The target is thymidylate kinase.

Target sequence: MNDTVNHPRYYTAYKGIEVIQLTEQLPFNRGNAVKYVARAGLKSKETEVQDLEKAAWYIQREIARIKEEAK

Starting binder: DNHIDLSLASLLEFAYNLNLAVRYARAGDEKKVKKAFKRMRKIAKGQKFPSQFINGYHDRVMRILYFGADADDDDDDD

The two are predicted to dock like this:
């Protein structure tokens, strides 16, 4: 167990809602966008903008994929 | 194949309300937790995905609300 074994407080993963069950059923870009929105700022307020920027990046990639499919 | 019927926008709104529910649970605000889950259920209405996960998330969020991650452990850090 990577993070939980080496983490002094084993509750960090528990304090956040694990969304793997939700995101693993989504295509990669959509799943990652959903992941970062669901987690934004929950580990710390310092990471909220970074999480949202990651979500936006995956949204932009999904937009590109949809546009390519429409050709 | 049409595995996912909800738009990306709806899925993101669902994720946003889950995020809010966790924040409200940490703050002890049961009424706002309830409101966030009501919105999640409305978004997922009639859709097997993601509604099949709502009860599980609700149980997890209510454990945060009533027991807190730091307050609900029945053990020390082993």
């Amino acid at each position: 167990m990577n993070d939980t074994v080496n983490h002094p407080r084993y509750y960090t993963a528990y304090k956040g809602i694990e969304v793997i069950q939700l995101t693993e059923q989504l295509p990669f870009n959509r799943g990652n966008a959903v992941k970062y929105v669901a987690r934004a700022g929950l580990k710390s307020k310092e990471t909220e903008v970074q999480d949202l920027e990651k979500a936006a990046w995956y949204i932009q990639r999904e937009i590109a994929r949809i546009k390519e499919e429409a050709k | 194949d049409n595995h996912i019927d909800l738009s990306l926008a709806s899925l993101l709104e669902f994720a946003y309300n889950l995020n809010l529910a966790v924040r409200y649970a940490r703050a002890g605000d049961e009424k706002k937790v309830k409101k966030a889950f009501k919105r999640m259920r409305k978004i997922a209405k009639g859709q097997k995905f993601p509604s099949q996960f709502i009860n599980g998330y609700h149980d997890r969020v209510m454990r945060i609300l009533y027991f807190g991650a730091d307050a609900d452990d029945d053990d020390d850090d082993d």

All structures and binding outcomes here come from computation, and none has been measured.

## Mutant 1: A15L

A15, in the binder's first helix, packs against target V34, V37 and A38. With A15L, the modelled interface deteriorates sharply, and no reliable pose emerges. The helix probably lies so close to the target here that a methyl group fits and leucine does not. The starting design remains the baseline.

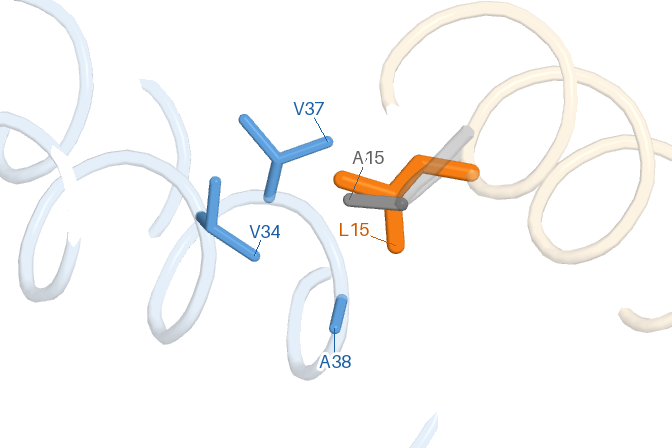
A15L near target V34, V37 and A38, with the old side chain gray, the new one orange and target residues blue. Each close-up shows one of several predicted models, with close polar atoms joined by dashes; some don't hold up in repeat predictions, and the text doesn't count them.

## Mutant 2: I64L

In the binder's third helix, I64 only grazes target K15. I64L is predicted to be neutral. The leucine has no consistent contact, while binder Y57 picks up target V19. Swapping similar hydrophobic residues at the fringe seems to matter little, and the baseline stays.

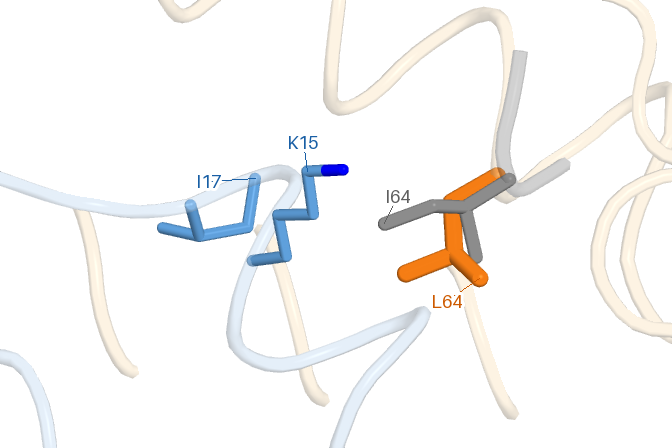
I64L with target K15 and I17.

## Mutant 3: D77N

D77, in the binder's acidic tail, brushes target R9. After D77N, the modelled interface is about as good as the baseline's. The pose shifts and the asparagine finds no steady partner. Despite the opposite charges, the original contact was probably too fleeting to count. The mutation is not kept.

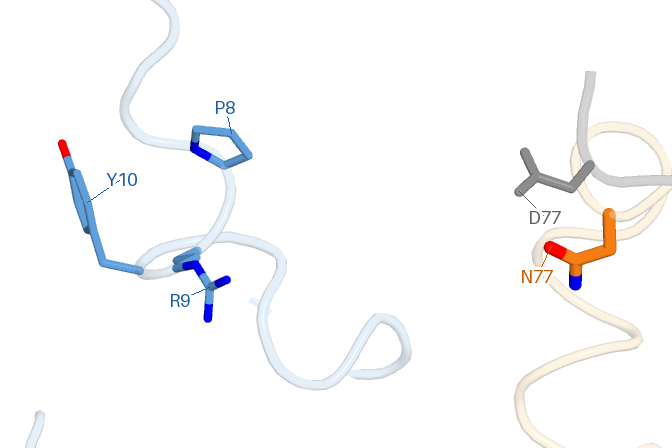
D77N with target P8, R9 and Y10.

## Mutant 4: L12E

Binder L12 reaches from the first helix to target A33, V34, V37 and I59. L12E is computed to be strongly unfavorable, leaving no dependable pose. A carboxylate on this nonpolar patch would likely give up its water with no countercharge to compensate.

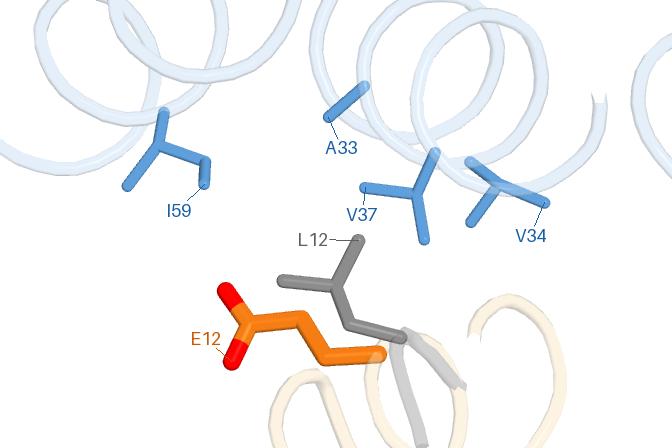
L12E beside target A33, V34, V37 and I59.

## Mutant 5: F49L

F49 sits in a binder loop and covers target L22, Q25 and L26. F49L is predicted to be deleterious. Leucine just skims L22, the pose moves, and binder L12 loses target V34 and V37. Hydrophobicity alone seems insufficient, perhaps because spanning this patch takes a broad ring.

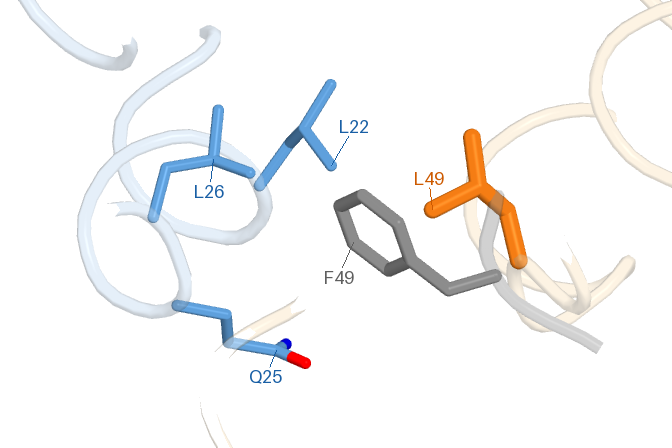
F49L with target L22, Q25 and L26.

## Mutant 6: F49I

F49I puts a beta-branched side chain in place of the same ring over target L22, Q25 and L26. The modelled interface deteriorates. Isoleucine hardly reaches L22, and the pose shifts. Binder L11 gains target R30, but binder I4 loses L26 and binder L12 loses V34 and V37. Both aliphatic replacements appear to lack phenylalanine's reach, so F49 stays.

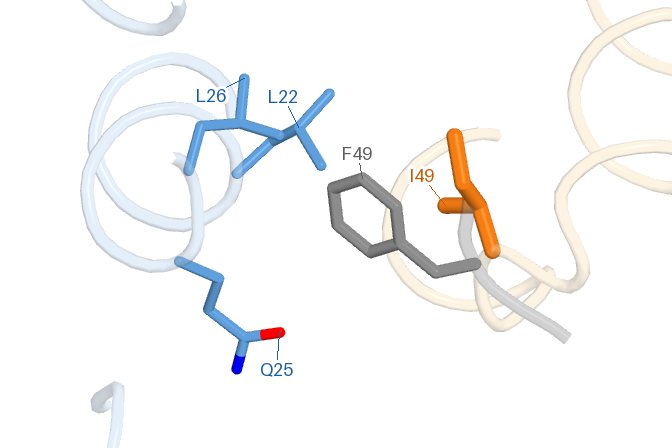
F49I with target L22, Q25 and L26.

## Mutant 7: D73S

The tail residue D73 makes only a glancing contact with target Y11. D73S is computed to be neither favorable nor unfavorable. The pose changes, and serine holds no lasting contact. This aspartate apparently contributes little, and the baseline is unchanged.

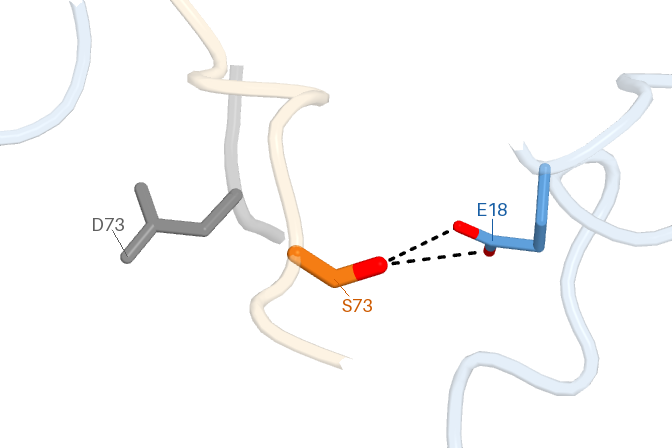
D73S shown with target E18.

## Mutant 8: Y57R

Y57, on the binder's third helix, rests against I17 in a target loop. Y57R is predicted to be highly deleterious, and the binder can no longer be placed with confidence. A flexible, charged arginine is plausibly a poor substitute for an aromatic face lying on isoleucine.

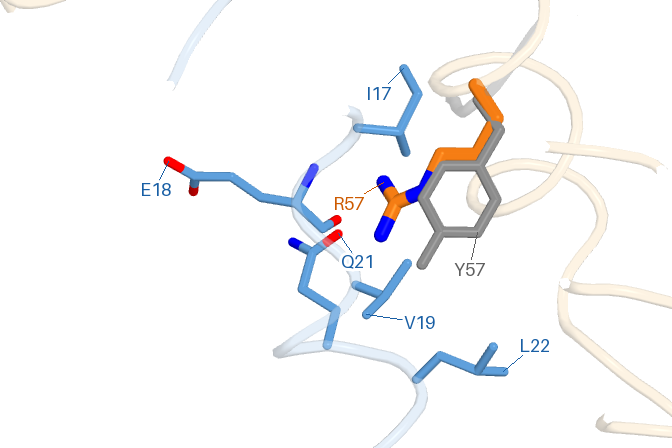
Y57R among target I17, E18, V19, Q21 and L22.

## Mutant 9: D70P

D70, near the start of the binder's tail, lightly touches target K15. D70P is predicted to be neutral. In a shifted pose, proline packs on target Y10, and binder L11 and Y57 gain target R30 and V19, respectively. Binder L12 loses target V34 and V37. The gains and losses may cancel, and the mutation is not adopted.

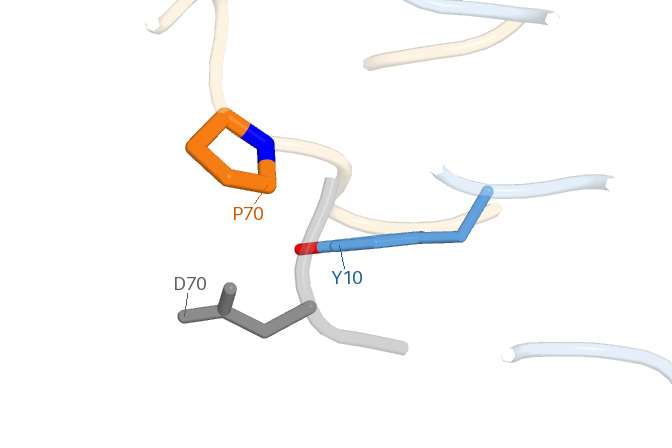
D70P beside target Y10.

## Mutant 10: D72S

Binder D72 is a tail residue with no regular partner on the target. D72S leaves the modelled interface essentially unchanged. Serine finds no partner either, as might be expected of a position left in solvent. The starting design is still the baseline.

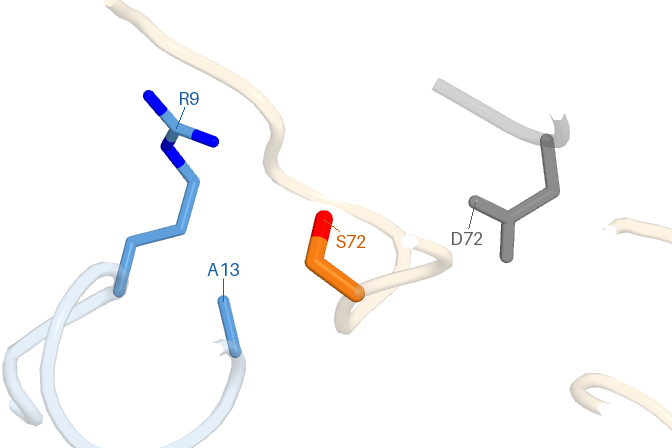
D72S with target R9 and A13.

## Mutant 11: L11D

L11, in the binder's first helix, packs against target L26. With L11D, the modelled interface deteriorates severely and no convincing pose is found. Aspartate is short, charged and poor at forming helices, so it could both spoil the hydrophobic contact and weaken the helix.

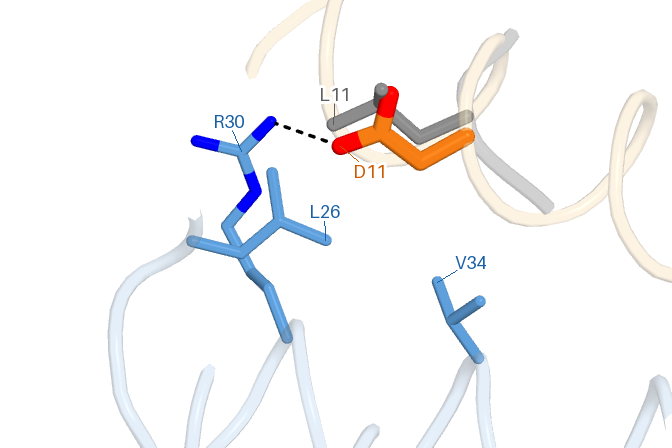
L11D near target L26, R30 and V34.

## Mutant 12: A15Q

A15Q introduces a longer, polar side chain where the binder's alanine meets target V34, V37 and A38. It is computed to be very unfavorable, with no trustworthy pose. Burying an amide may add a penalty, but since leucine fares badly too, lack of room is the simpler explanation.

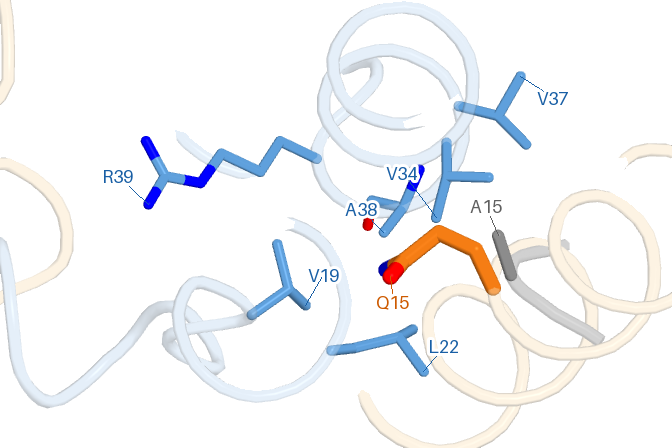
A15Q with nearby target residues, including V34, V37 and A38.

## Mutant 13: R23K

Binder R23, in the first helix, hydrogen-bonds to the backbone of target A40, packs on L42 and forms a salt bridge with E48. R23K is predicted to be strongly deleterious and yields no reliable pose. Lysine preserves the charge, so the site probably depends on arginine's longer reach and its guanidinium group, which can serve two acceptors at once.

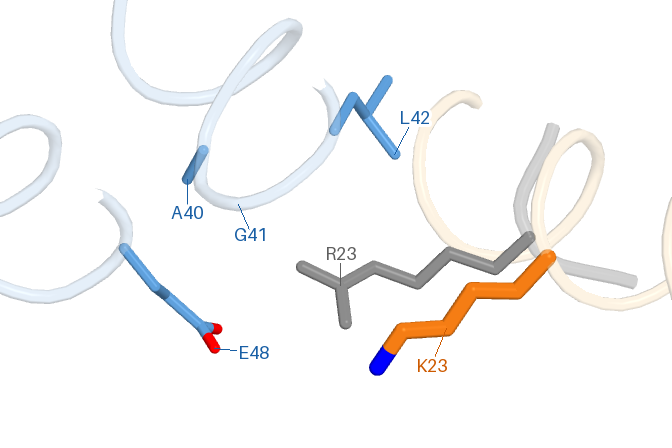
R23K with target A40, G41, L42 and E48.

## Mutant 14: V22F

V22 is another first-helix residue that leans on target L42. The modelled interface deteriorates greatly with V22F. Phenylalanine still contacts L42, but the binder moves. Its L6 and L11 gain target R30, while its L12 loses V34 and V37 and its F49 loses Q25. The extra bulk may force a poorer overall fit.

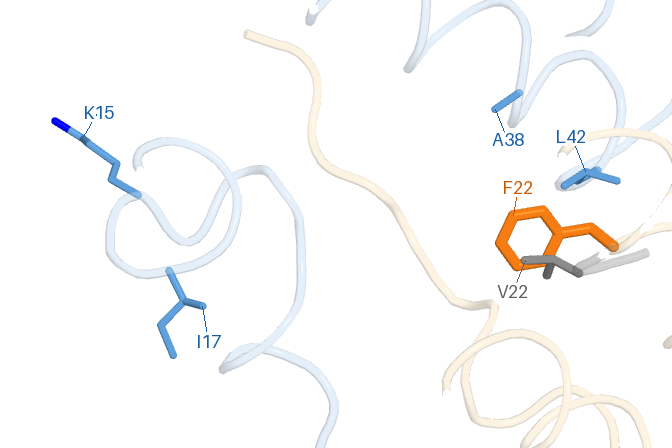
V22F with target K15, I17, A38 and L42.

## Mutant 15: D76F

D76, in the binder's tail, has no consistent contact with the target. With D76F, the modelled interface improves, and this mutant becomes the baseline.

In a shifted pose, F76 packs against target R39, L42 and K43 and makes a backbone hydrogen bond to R39. Binder D78 forms a salt bridge with R39, and binder R60 hydrogen-bonds to the backbone of target I17. Binder L12 gives up target V34 and V37, and binder F49 gives up Q25.

The ring likely anchors a loose tail by lying against leucine and the long hydrocarbon stems of arginine and lysine. L12's lost contacts have now accompanied worse, neutral and better predictions, so they cannot by themselves explain those outcomes.

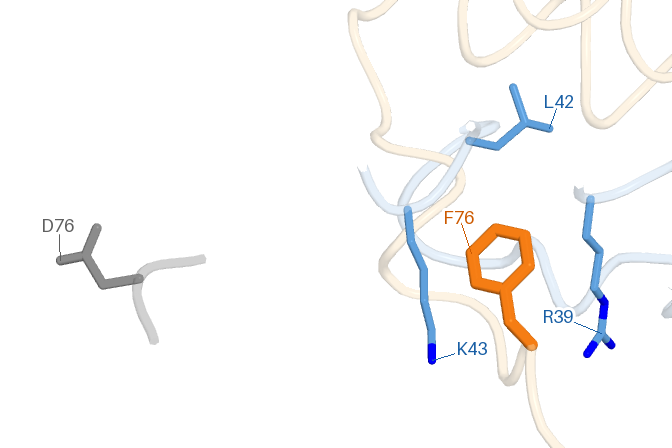
D76F against target R39, L42 and K43.

## Mutant 16: F76I

F76I replaces the binder ring that contacts target R39, L42 and K43. Relative to the new baseline, it is computed to be unfavorable. Isoleucine packs only on R39, the pose shifts, and binder R60 loses its hydrogen bond to target I17. A smaller, branched side chain seems unable to bridge the site, so F76 is retained.

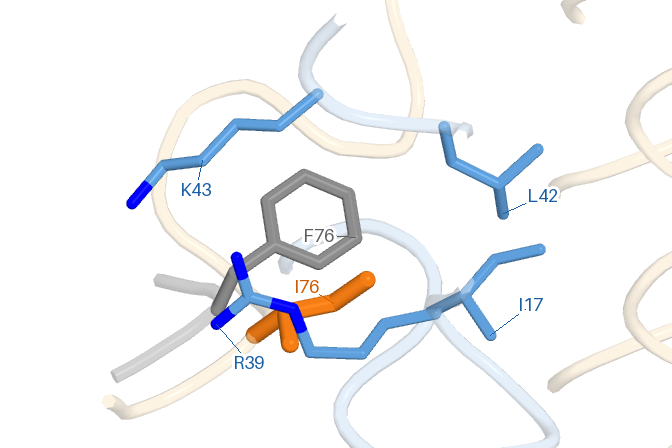
F76I with target I17, R39, L42 and K43.

## Mutant 17: D74A

Binder D74 lies two residues before F76 and has no steady target partner. D74A is predicted to be beneficial, and it joins D76F in the baseline.

Alanine merely brushes target E18. Elsewhere, binder L6 gains a backbone hydrogen bond to target R30, and binder P50 packs on L22 and Q25. Binder F53 loses target Q21 and Q25, and binder Y57 loses a hydrogen bond to the backbone of E18. Removing a negative charge near E18 may ease repulsion, although the contacts do not clearly explain the gain.

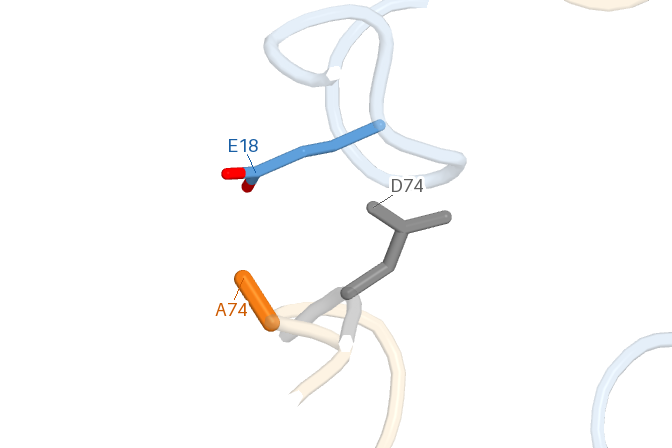
D74A near target E18.

## Mutant 18: A15M

A15M places a flexible, unbranched side chain at the binder alanine facing target V34, V37 and A38. The predicted effect is severely deleterious, with no credible pose. Leucine, glutamine and methionine differ in shape and polarity, yet all are larger than alanine, which points to a size limit.

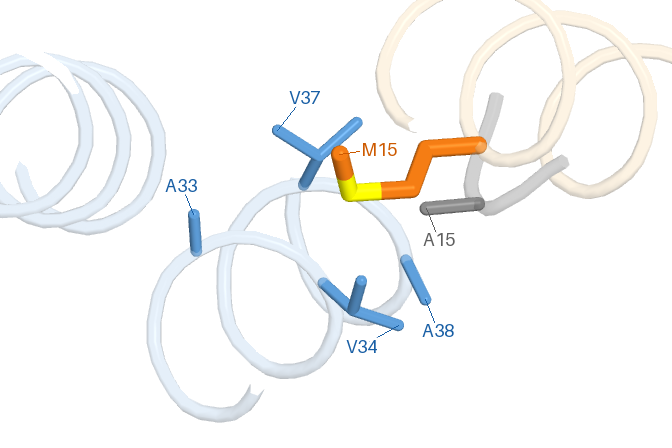
A15M with target A33, V34, V37 and A38.

## Mutant 19: F53H

In the baseline, F53 on the binder's third helix packs against target I17, V19 and L22. F53H is computed to be strongly unfavorable. Histidine only grazes target Q21 and Q25, and the pose shifts. Binder L6 and L11 lose target R30, and binder P50 loses Q25. Binder I4 and F49 gain Q25, and binder L12 regains V34. The smaller, more polar ring probably suits this greasy patch poorly, and F53 stays.

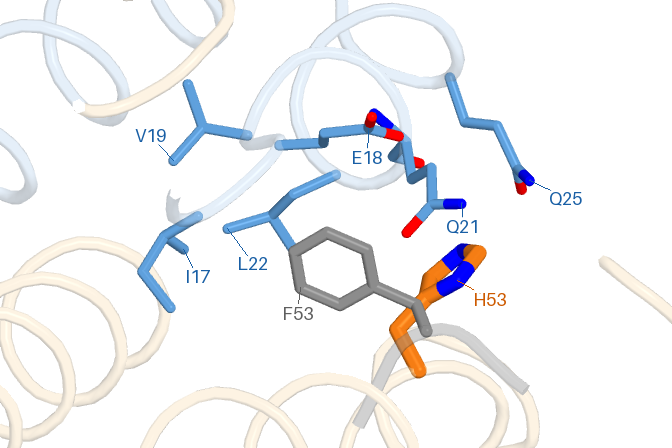
F53H with surrounding target residues, including I17, V19, L22, Q21 and Q25.

## The overall best design

The best design carries D74A and D76F. Its interface is modelled with confidence and is predicted to be far better than the starting one.

Final binder: DNHIDLSLASLLEFAYNLNLAVRYARAGDEKKVKKAFKRMRKIAKGQKFPSQFINGYHDRVMRILYFGADADDADFDD

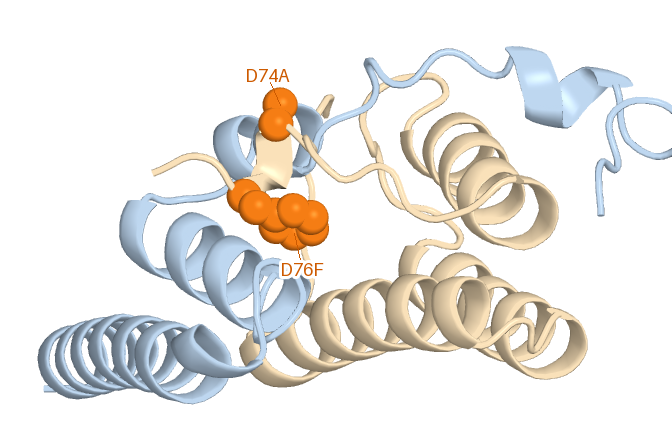
The final complex, with the target pale blue, the binder pale orange and the side chains that differ from the start as orange spheres.

## What the predictions favor

Along the binder's first helix, the predictions favor close nonpolar packing: L11 on target L26 and R30, L12 on A33 and I59, a small A15 against V34, V37 and A38, and a compact V22 on L42. Binder R23 is preferred over lysine for linking the target's A40 backbone and E48. Binder N19 and R26 also hydrogen-bond to the target backbone nearby, but neither was varied.

Target I17, V19 and L22 appear to want large aromatic partners, supplied by binder F49, F53 and Y57. In the tail, the models favor phenylalanine at 76 against target R39, L42 and K43, and alanine over aspartate at 74. The final model also has binder M62, R63, Y66 and F67 around target Y10, though their importance is untested.

The predictions argue against extra bulk at binder positions 15 and 22, acidic residues at 11 and 12, smaller aliphatic side chains at 49 and 76, and histidine at 53 or arginine at 57. The substitutions tried at 64, 70, 72, 73 and 77 make little computed difference.